The surface this binder covers on its target, a polyphosphate kinase-2-related domain-containing protein, is mostly helical: a patch of nonpolar side chains bordered by acidic residues and an arginine.

The target's sequence is: MQKRNSMNKLETQQARLNGILANPNLKPTAVVLEGRDTAGKSSTIRELTHYMPTDSYSVVLSTKPTSKIMKSWLKFWGTKLPKRPMITFFDRSWYSRAMVQPINGWCSDDQYCDFMMDVNNWEANQDVEYIKFWLSISEDEQNDRINERKVSPLKSWKLSPNDIKALSYYDEMTILKERVMTTTNDWYPINYNDKKEGRLALITKLCDTLEERIVDNKSGK

The starting design, a 64-residue minibinder, is: MSEEEEELLVKFKREFFKLFYRSIRNKESREEIKREFMEEFREKLGSKVSEKLVEELIELLKKL

Backbone model:
């Protein structure tokens, strides 16, 4: 039996992450979480920030964009990129233009095309580092999680029209996601079929990547 | 590639993404997307083109 004061694997990485936040060579970093509905994006951000000082990070939640935001998409998202605090977590992101919006028909083909043509240069011109996670779940797992929401008295309030539509568009979302990941940069797919293992893998990769970049920044790379 | 060919490649990439978007919305097969893209390709290319432009277009088609 471990002693009361030993940390589990997740807590070890949470402590590691807090140490990283204090490092003077950390540059402004956008940590993007993307994934299918039910994948675990929001709960992951809660775990990542569980022990962080309140003013050491920001979280940007995606809400339904106004017509004006839809027409100035990357300009809007530019205003959300980190400066202070040094880390901002994105629960979905500007990549909604290439994922959830095409699935739901919320953007035009011109808007989709403009995004796919522009996003790499747009990112390169921001003074920001990027770490982007895709929280990967199988079709069976997505179906199970949505079905649990349908039938569970404790979870039925979570069911949304987007969950139901997602059941019809699993393959199309796979295709869209693969297009994004093959044509844009800094993506790390994480297996989220087991949420506990997914969160551990994600925070570990986040810490590894941030530490590598801190070393590069210190050496002037 | 020449500056003119670079502009043409940009136009083909834009057409590729527009066709791709419509295929997602309409649940079209990849074969239909490739056919439509090749028709656009033939209409837009009428003169000699560099080997590099051809290679770029082939790589774009493979991503379908």
């Amino acid at each position: 039996m471990q002693k009361r004061n030993s940390m589990n694997k997740l807590e070890t990485q949470q402590a590691r992450l807090n140490g990283i936040l204090a490092n003077p060579n950390l540059k402004p970093t956008a940590v993007v979480l993307e994934g299918r509905d039910t994948a675990g994006k929001s709960s992951t951000i809660r775990e990542l920030t569980h022990y962080m000082p309140t003013d050491s990070y920001s979280v940007v939640l995606s809400t339904k964009p106004t017509s004006k935001i839809m027409k100035s998409w990357l300009k809007f998202w530019g205003t959300k990129l980190p400066k202070r605090p040094m880390i901002t977590f994105f629960d979905r992101s500007w990549y909604s233009r290439a994922m959830v919006q095409p699935i739901n028909g919320w953007c035009s083909d011109d808007q989709y095309c403009d995004f796919m043509m522009d996003v790499n240069n747009w990112e390169a011109n921001q003074d920001v580092e990027y770490i982007k996670f895709w929280l990967s779940i199988s079709e069976d797992e997505q179906n199970d999680r949505i079905n649990e929401r349908k039938v569970s008295p404790l979870k039925s309030w979570k069911l949304s029209p987007n969950d139901i539509k997602a059941l019809s568009y699993y393959d199309e979302m796979t295709i869209l996601k693969e297009r994004v990941m093959t044509t844009t940069n800094d993506w790390y797919p994480i297996n989220y079929n087991d949420k506990k293992e997914g969160r551990l893998a994600l925070i570990t990769k986040l810490c590894d990547t941030l530490e590598e970049r801190i070393v590069d920044n210190k050496s002037g790379k | 590639m020449s500056e003119e060919e670079e502009e043409l490649l940009v136009k083909f990439k834009r057409e590729f993404f527009k066709l791709f978007y419509r295929s997602i919305r309409n649940k079209e097969s990849r074969e239909e997307i490739k056919r439509e893209f090749m028709e656009e390709f033939r209409e837009k290319l009428g003169s000699k083109v560099s080997e590099k432009l051809v290679e770029e277009l082939i790589e774009l088609l493979k991503k379908l």

Every residue named here with a number above 100 belongs to the target, and the rest belong to the binder, whose first helix makes most of the contacts. Each step edits the template, meaning the best design so far. All structures and binding effects are computed rather than measured, so they may be mistaken.

How would p.Phe17Leu/p.Tyr21Phe/p.Arg22Glu/p.Ile24Leu change engagement with the target? It greatly weakens predicted engagement. Phe17 originally lies against Tyr112, Cys113, Met116, Met117 and Arg179, with Tyr21 and Ile24 covering neighbouring patches. The variant cannot be placed reliably, so a smaller residue 17, or an acid near Asp109, is only a possible cause.

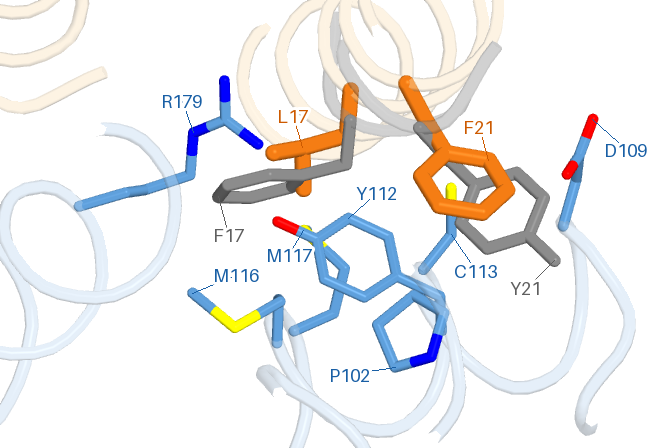
Edits p.Tyr21Phe/p.Phe17Leu, with old side chains gray, new ones orange, and target residues including Pro102, Tyr112 and Met117 blue. Throughout, dashed lines are the polar contacts of just the one model drawn; the description keeps to bonds found in a majority of the models.

Suppose p.Arg14Val/p.Lys63Ile were introduced. What would happen to binding? Little change is predicted, and the template stays. Val14 keeps Cys113 but gives up Met117 and the salt bridge to Asp114, while Lys18 leaves Cys113. Ile63 retains the backbone hydrogen bond to Arg179 and adds packing there, perhaps compensating.

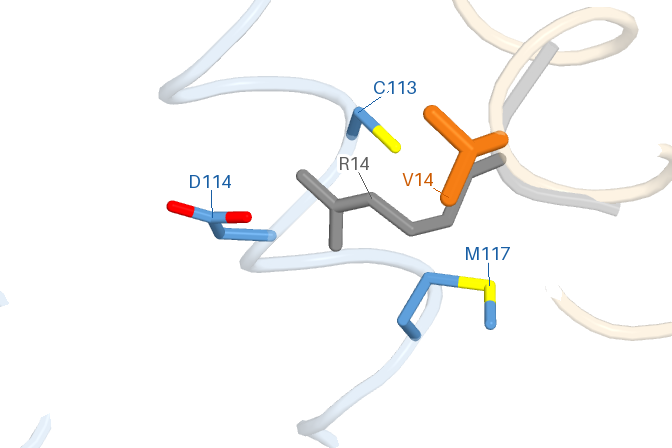
Edit p.Arg14Val beside target Cys113, Asp114 and Met117.

What does p.Phe17Met/p.Phe20Ile/p.Ile24Arg/p.Lys27His do? It severely erodes predicted binding. Two rings that rested against Tyr112 and Arg179 disappear, and a charge replaces the isoleucine beside Ile175 and Leu176. Poorer nonpolar packing is plausible, but there is no dependable model of the complex to check.

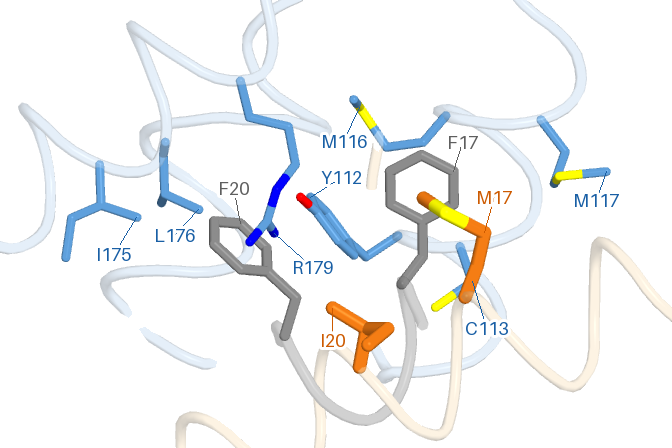
Edits p.Phe17Met/p.Phe20Ile with target Tyr112, Met116, Leu176 and Arg179.

Is p.Phe17Tyr/p.Lys63Thr a gain-of-affinity change? Yes, predicted affinity improves, and this becomes the template. Tyr17 keeps the phenylalanine's partners. Thr63 preserves the backbone hydrogen bond to Arg179 and adds another through its hydroxyl, although Lys18 slips off Cys113. The new bond may explain the gain, but neither edit is tested alone.

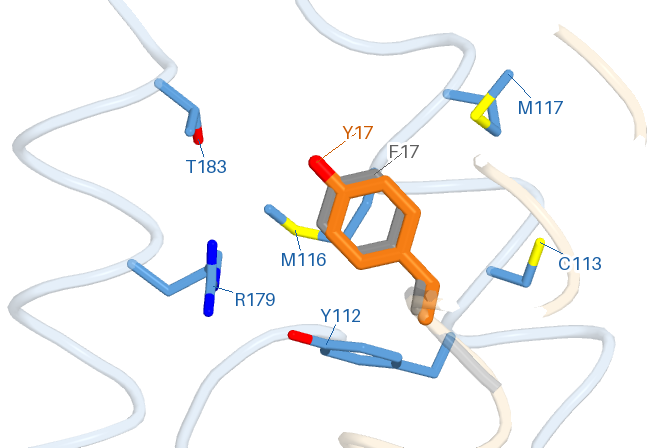
Edit p.Phe17Tyr among target Tyr112, Met116, Met117, Arg179 and Thr183.

A colleague asks how p.Lys13Arg/p.Phe16Tyr/p.Tyr21Thr/p.Leu64Ala compares with the template. What would you say? It is predicted to bind far more poorly. Thr21 still touches Asp109 and Tyr112 but loses Pro102, Cys107 and Ser108. Arg25 trades its hydrogen bonds to the Pro102 and Ile103 backbone for a salt bridge with Asp109, and Tyr16 only grazes Arg179. The missing ring at 21 is a reasonable suspect.

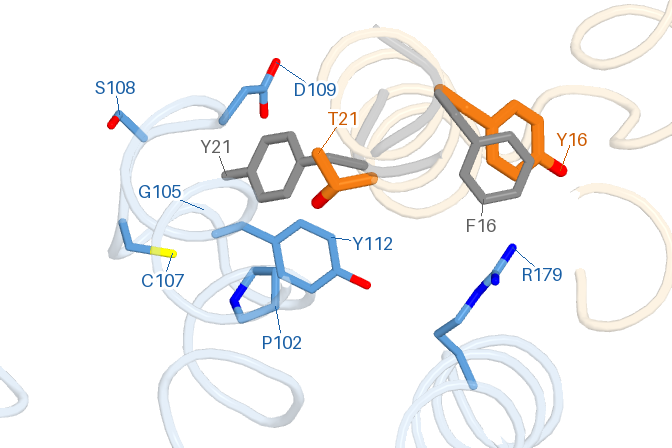
Edits p.Tyr21Thr/p.Phe16Tyr with target Pro102, Cys107, Tyr112 and Arg179.

How would p.Phe20Leu/p.Tyr21Phe/p.Glu36Lys/p.Lys48Gln alter engagement? It strengthens modelled engagement, and all four edits join the template. Phe21 keeps the ring's packing without the hydrogen bond to Cys107, while Leu20 retains only Tyr112. Residues 36 and 48 make no lasting contact. Elsewhere, Arg22 pairs with Asp109, Lys27 pairs with Glu172 and Lys18 regains Cys113, though Thr63 loses its backbone bond. Better charge pairing may outweigh the losses, but no single edit can take the credit.

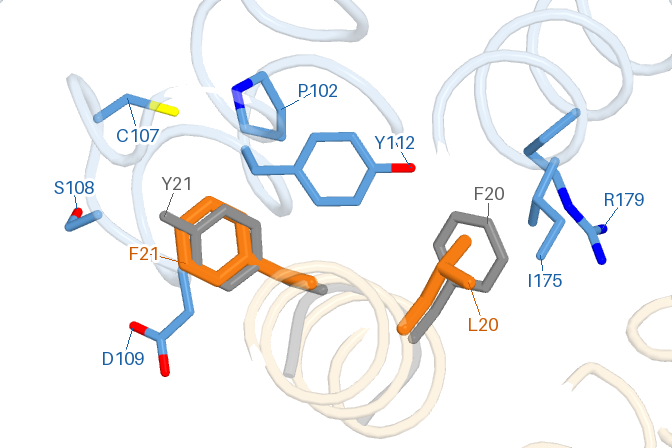
Edits p.Tyr21Phe/p.Phe20Leu with target Pro102, Cys107, Tyr112 and Ile175.

Suppose the binder carried p.Glu7Arg/p.Glu28Met. What then? Predicted binding hardly moves, so neither edit is kept. Neither position holds a contact with the target before or after, and making the binder more positive overall seems insufficient by itself.

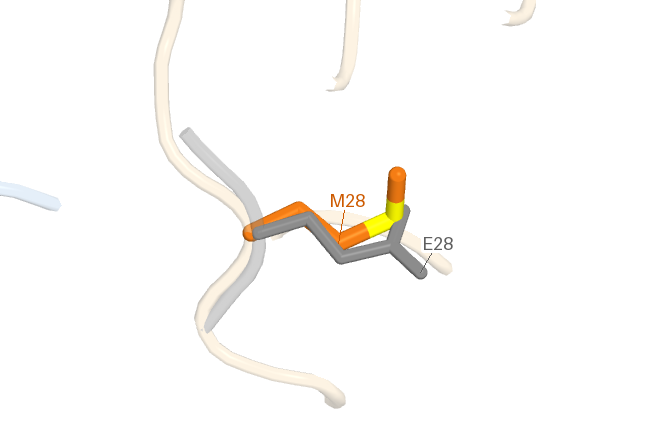
Edit p.Glu28Met, with no target residue near enough to draw.

Briefly, how does p.Tyr17Ala/p.Arg25Ala change binding? It erodes computed binding. Ala17 reaches Tyr112 and Cys113 but not Met116, Met117 or Arg179. Ala25 cannot donate arginine's hydrogen bonds to the Pro102 and Ile103 backbone, and Leu20 comes off Tyr112. Either truncation could account for the decline.

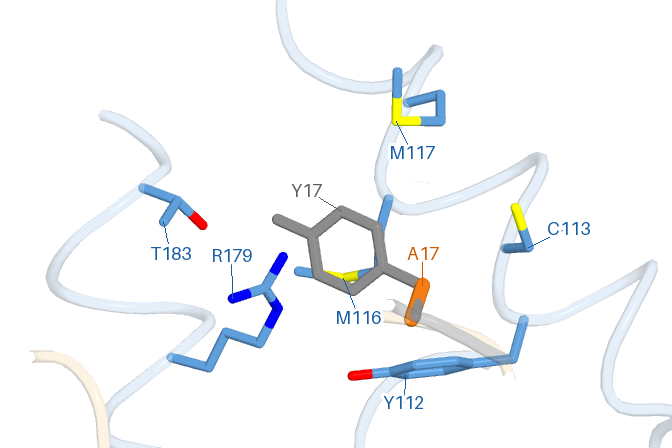
Edit p.Tyr17Ala facing target Tyr112, Cys113, Met116, Met117 and Arg179.

Does p.Tyr17Trp/p.Ile24Val/p.Arg25Phe/p.Arg30Tyr raise affinity? No, predicted affinity falls steeply. Trp17 keeps its neighbours and adds Thr183, but Phe25 forfeits the backbone hydrogen bonds, and Tyr30 loses Arg30's salt bridge to Glu178. Positions 24 and 30 both release Ile175. The extra aromatic surface apparently cannot replace the arginines' polar links.

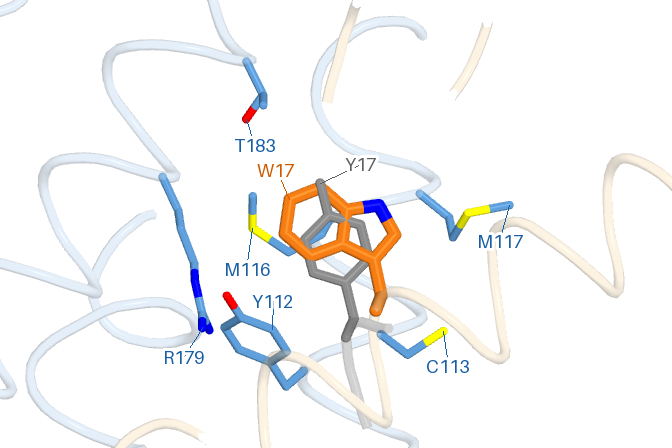
Edit p.Tyr17Trp among target Tyr112, Met116, Met117, Arg179 and Thr183.

In your opinion, does the p.Phe16Asp/p.Leu60Phe variant bind more or less tightly than the template? Much less tightly, the prediction says. Both positions loosen their hold on Arg179: Asp16 loses the ring's packing and forms no salt bridge, while Phe60 loses Leu60's backbone hydrogen bond. The Lys27 bridge to Glu172 also breaks. An opposite charge seems a poor substitute for packing against this arginine.

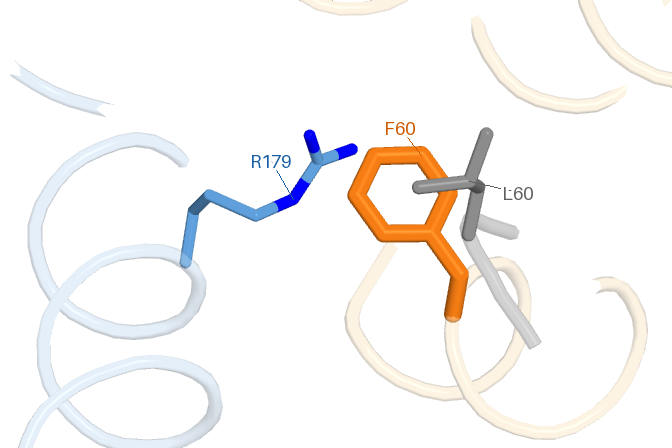
Edit p.Leu60Phe beside target Arg179.

How would p.Ile24Val/p.Leu61Ile affect engagement? It leaves predicted engagement about the same, and the template stands. The shorter Val24 loses Ile175 but keeps Glu172 and Leu176, while Leu20 picks up Arg179. Residue 61 only brushes Arg179 either way. This suggests Val24 was not the main problem when it accompanied Trp17.

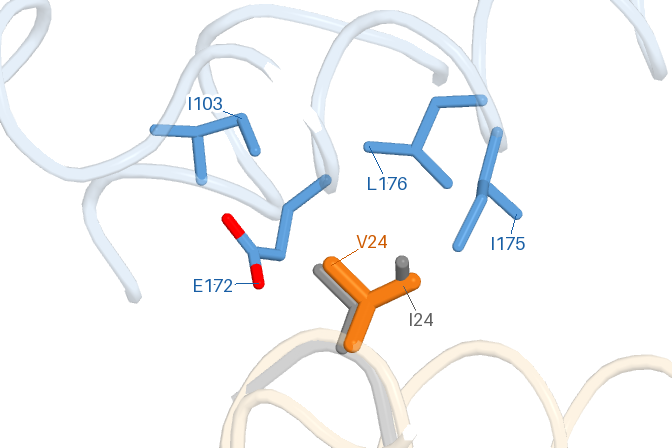
Edit p.Ile24Val with target Ile103, Glu172, Ile175 and Leu176.

Suppose p.Val10Ile/p.Leu61Ile were made. How would binding respond? Very little, by the computation, and the edits are dropped. Both are conservative swaps at the margin, where residue 10 still skims Met117 and residue 61 still skims Arg179.

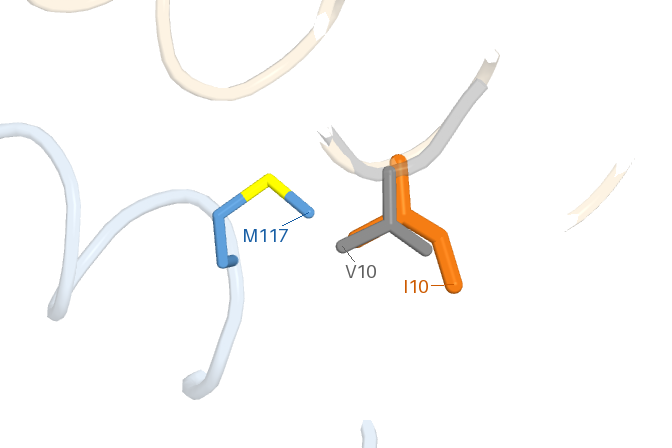
Edit p.Val10Ile near target Met117.

In short, what does p.Lys18Arg/p.Arg22Met/p.Lys27Leu/p.Leu61Met do to binding? It sharply erodes predicted binding. Salt bridges vanish from position 18 to Asp110, 22 to Asp109 and 27 to Glu172, as does the one from Arg30 to Glu178. Leu27 also lets go of Ser168 and Tyr169. Arg14 gains a bridge to Asp110, apparently too little to make up for so many unpaired acids.

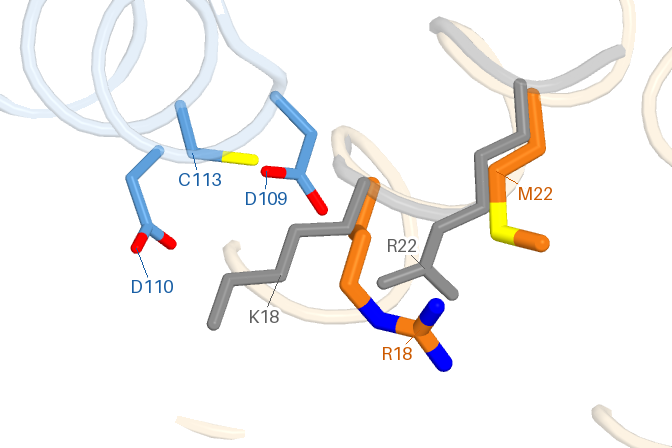
Edits p.Lys18Arg/p.Arg22Met beside target Asp109, Asp110 and Cys113.

Is p.Arg14Lys/p.Phe16Tyr a gain-of-affinity change? No, it reduces expected affinity. Lys14 keeps Cys113 and Met117 but misses the salt bridge to Asp114, while Tyr16 still leans on Arg179. Lysine's shorter reach may matter. However, Val14 lost that bridge without a net cost alongside Ile63, so the new hydroxyl at 16 could also contribute.

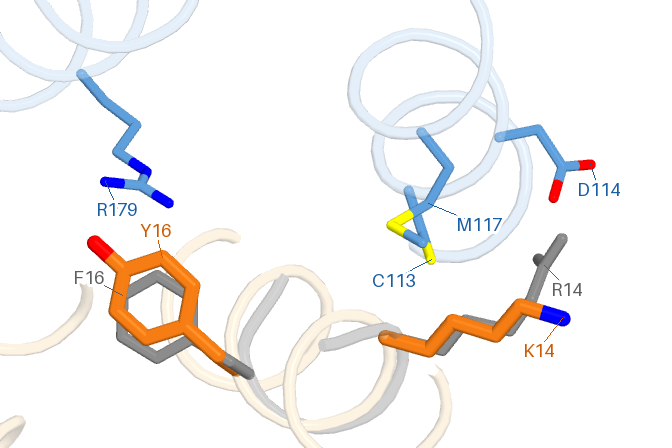
Edits p.Arg14Lys/p.Phe16Tyr with target Cys113, Asp114, Met117 and Arg179.

A colleague wonders how p.Phe16Trp/p.Leu20Ile/p.Lys27Glu/p.Leu64Ala measures up to the template. What is your view? Its modelled binding is far weaker. Glu27 loses Ser168, Tyr169 and Glu172, plausibly because the two glutamates repel. Trp16 scarcely reaches Arg179, Ile20 shifts from Tyr112 to Arg179, and Arg30 parts from Glu178, so the blame may be shared.

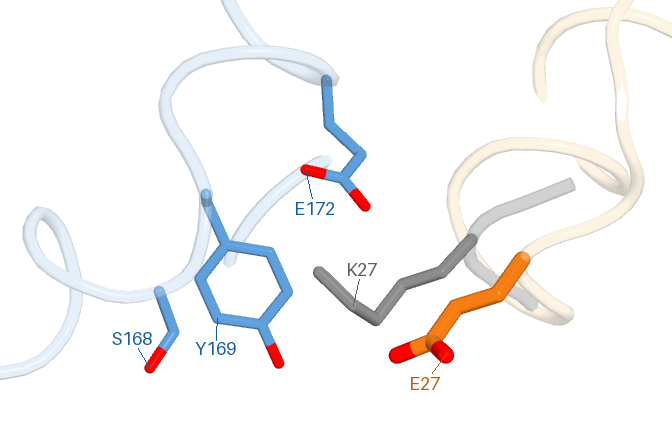
Edit p.Lys27Glu beside target Ser168, Tyr169 and Glu172.

How would p.Arg14Glu/p.Lys27Ile/p.Glu59Asp/p.Leu60Phe change engagement? It greatly weakens predicted engagement. No trustworthy bound arrangement emerges, so the new contacts are unknown. In the template, Arg14 pairs with Asp114 and Lys27 with Glu172, and reversing one charge while removing the other probably suits this acidic border badly.

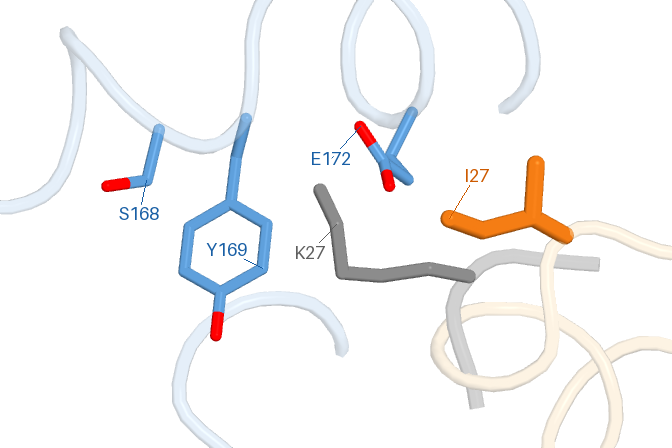
Edit p.Lys27Ile beside target Ser168, Tyr169 and Glu172.

The best design overall carries p.Phe17Tyr/p.Phe20Leu/p.Tyr21Phe/p.Glu36Lys/p.Lys48Gln/p.Lys63Thr. It is predicted to bind far better than the start, with a confidently modelled interface.

Its sequence is: MSEEEEELLVKFKREFYKLLFRSIRNKESREEIKRKFMEEFREKLGSQVSEKLVEELIELLKTL

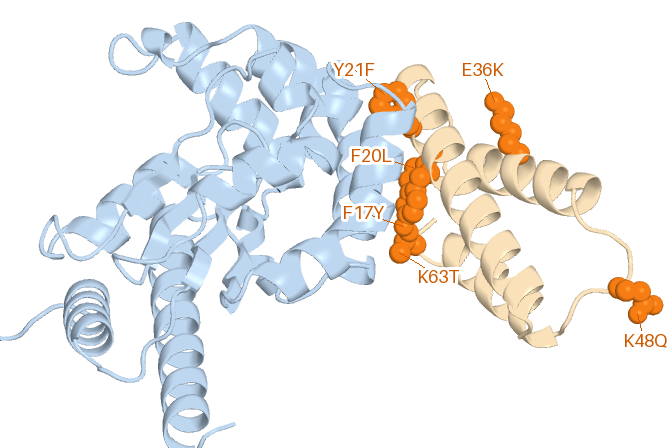
The final complex, with the target pale blue, the binder pale orange, and side chains that differ from the start as orange spheres.

So what does this target want? At the centre, the predictions favor two binder rings: tyrosine at 17 against Tyr112, Met116 and Met117, and phenylalanine at 21 against Pro102 and Cys107, where a hydroxyl seems dispensable. Leucine at 20 and isoleucine or valine at 24 complete the nonpolar face.

Around it, they favor positive side chains placed opposite particular acids: Arg14, Lys18, Arg22, Lys27 and Arg30, facing Asp114, Asp110, Asp109, Glu172 and Glu178 respectively. Arg25 bonds to the target's backbone, while target Arg179 is held by the Phe16 ring, the Leu60 backbone and the Thr63 hydroxyl.

The predictions disfavor losing the rings at 17 and 21, replacing Phe16, Arg25 or Lys27, putting phenylalanine at 60, and pointing acids at the target's acids. Because every step combines edits, these preferences for individual positions remain inferences.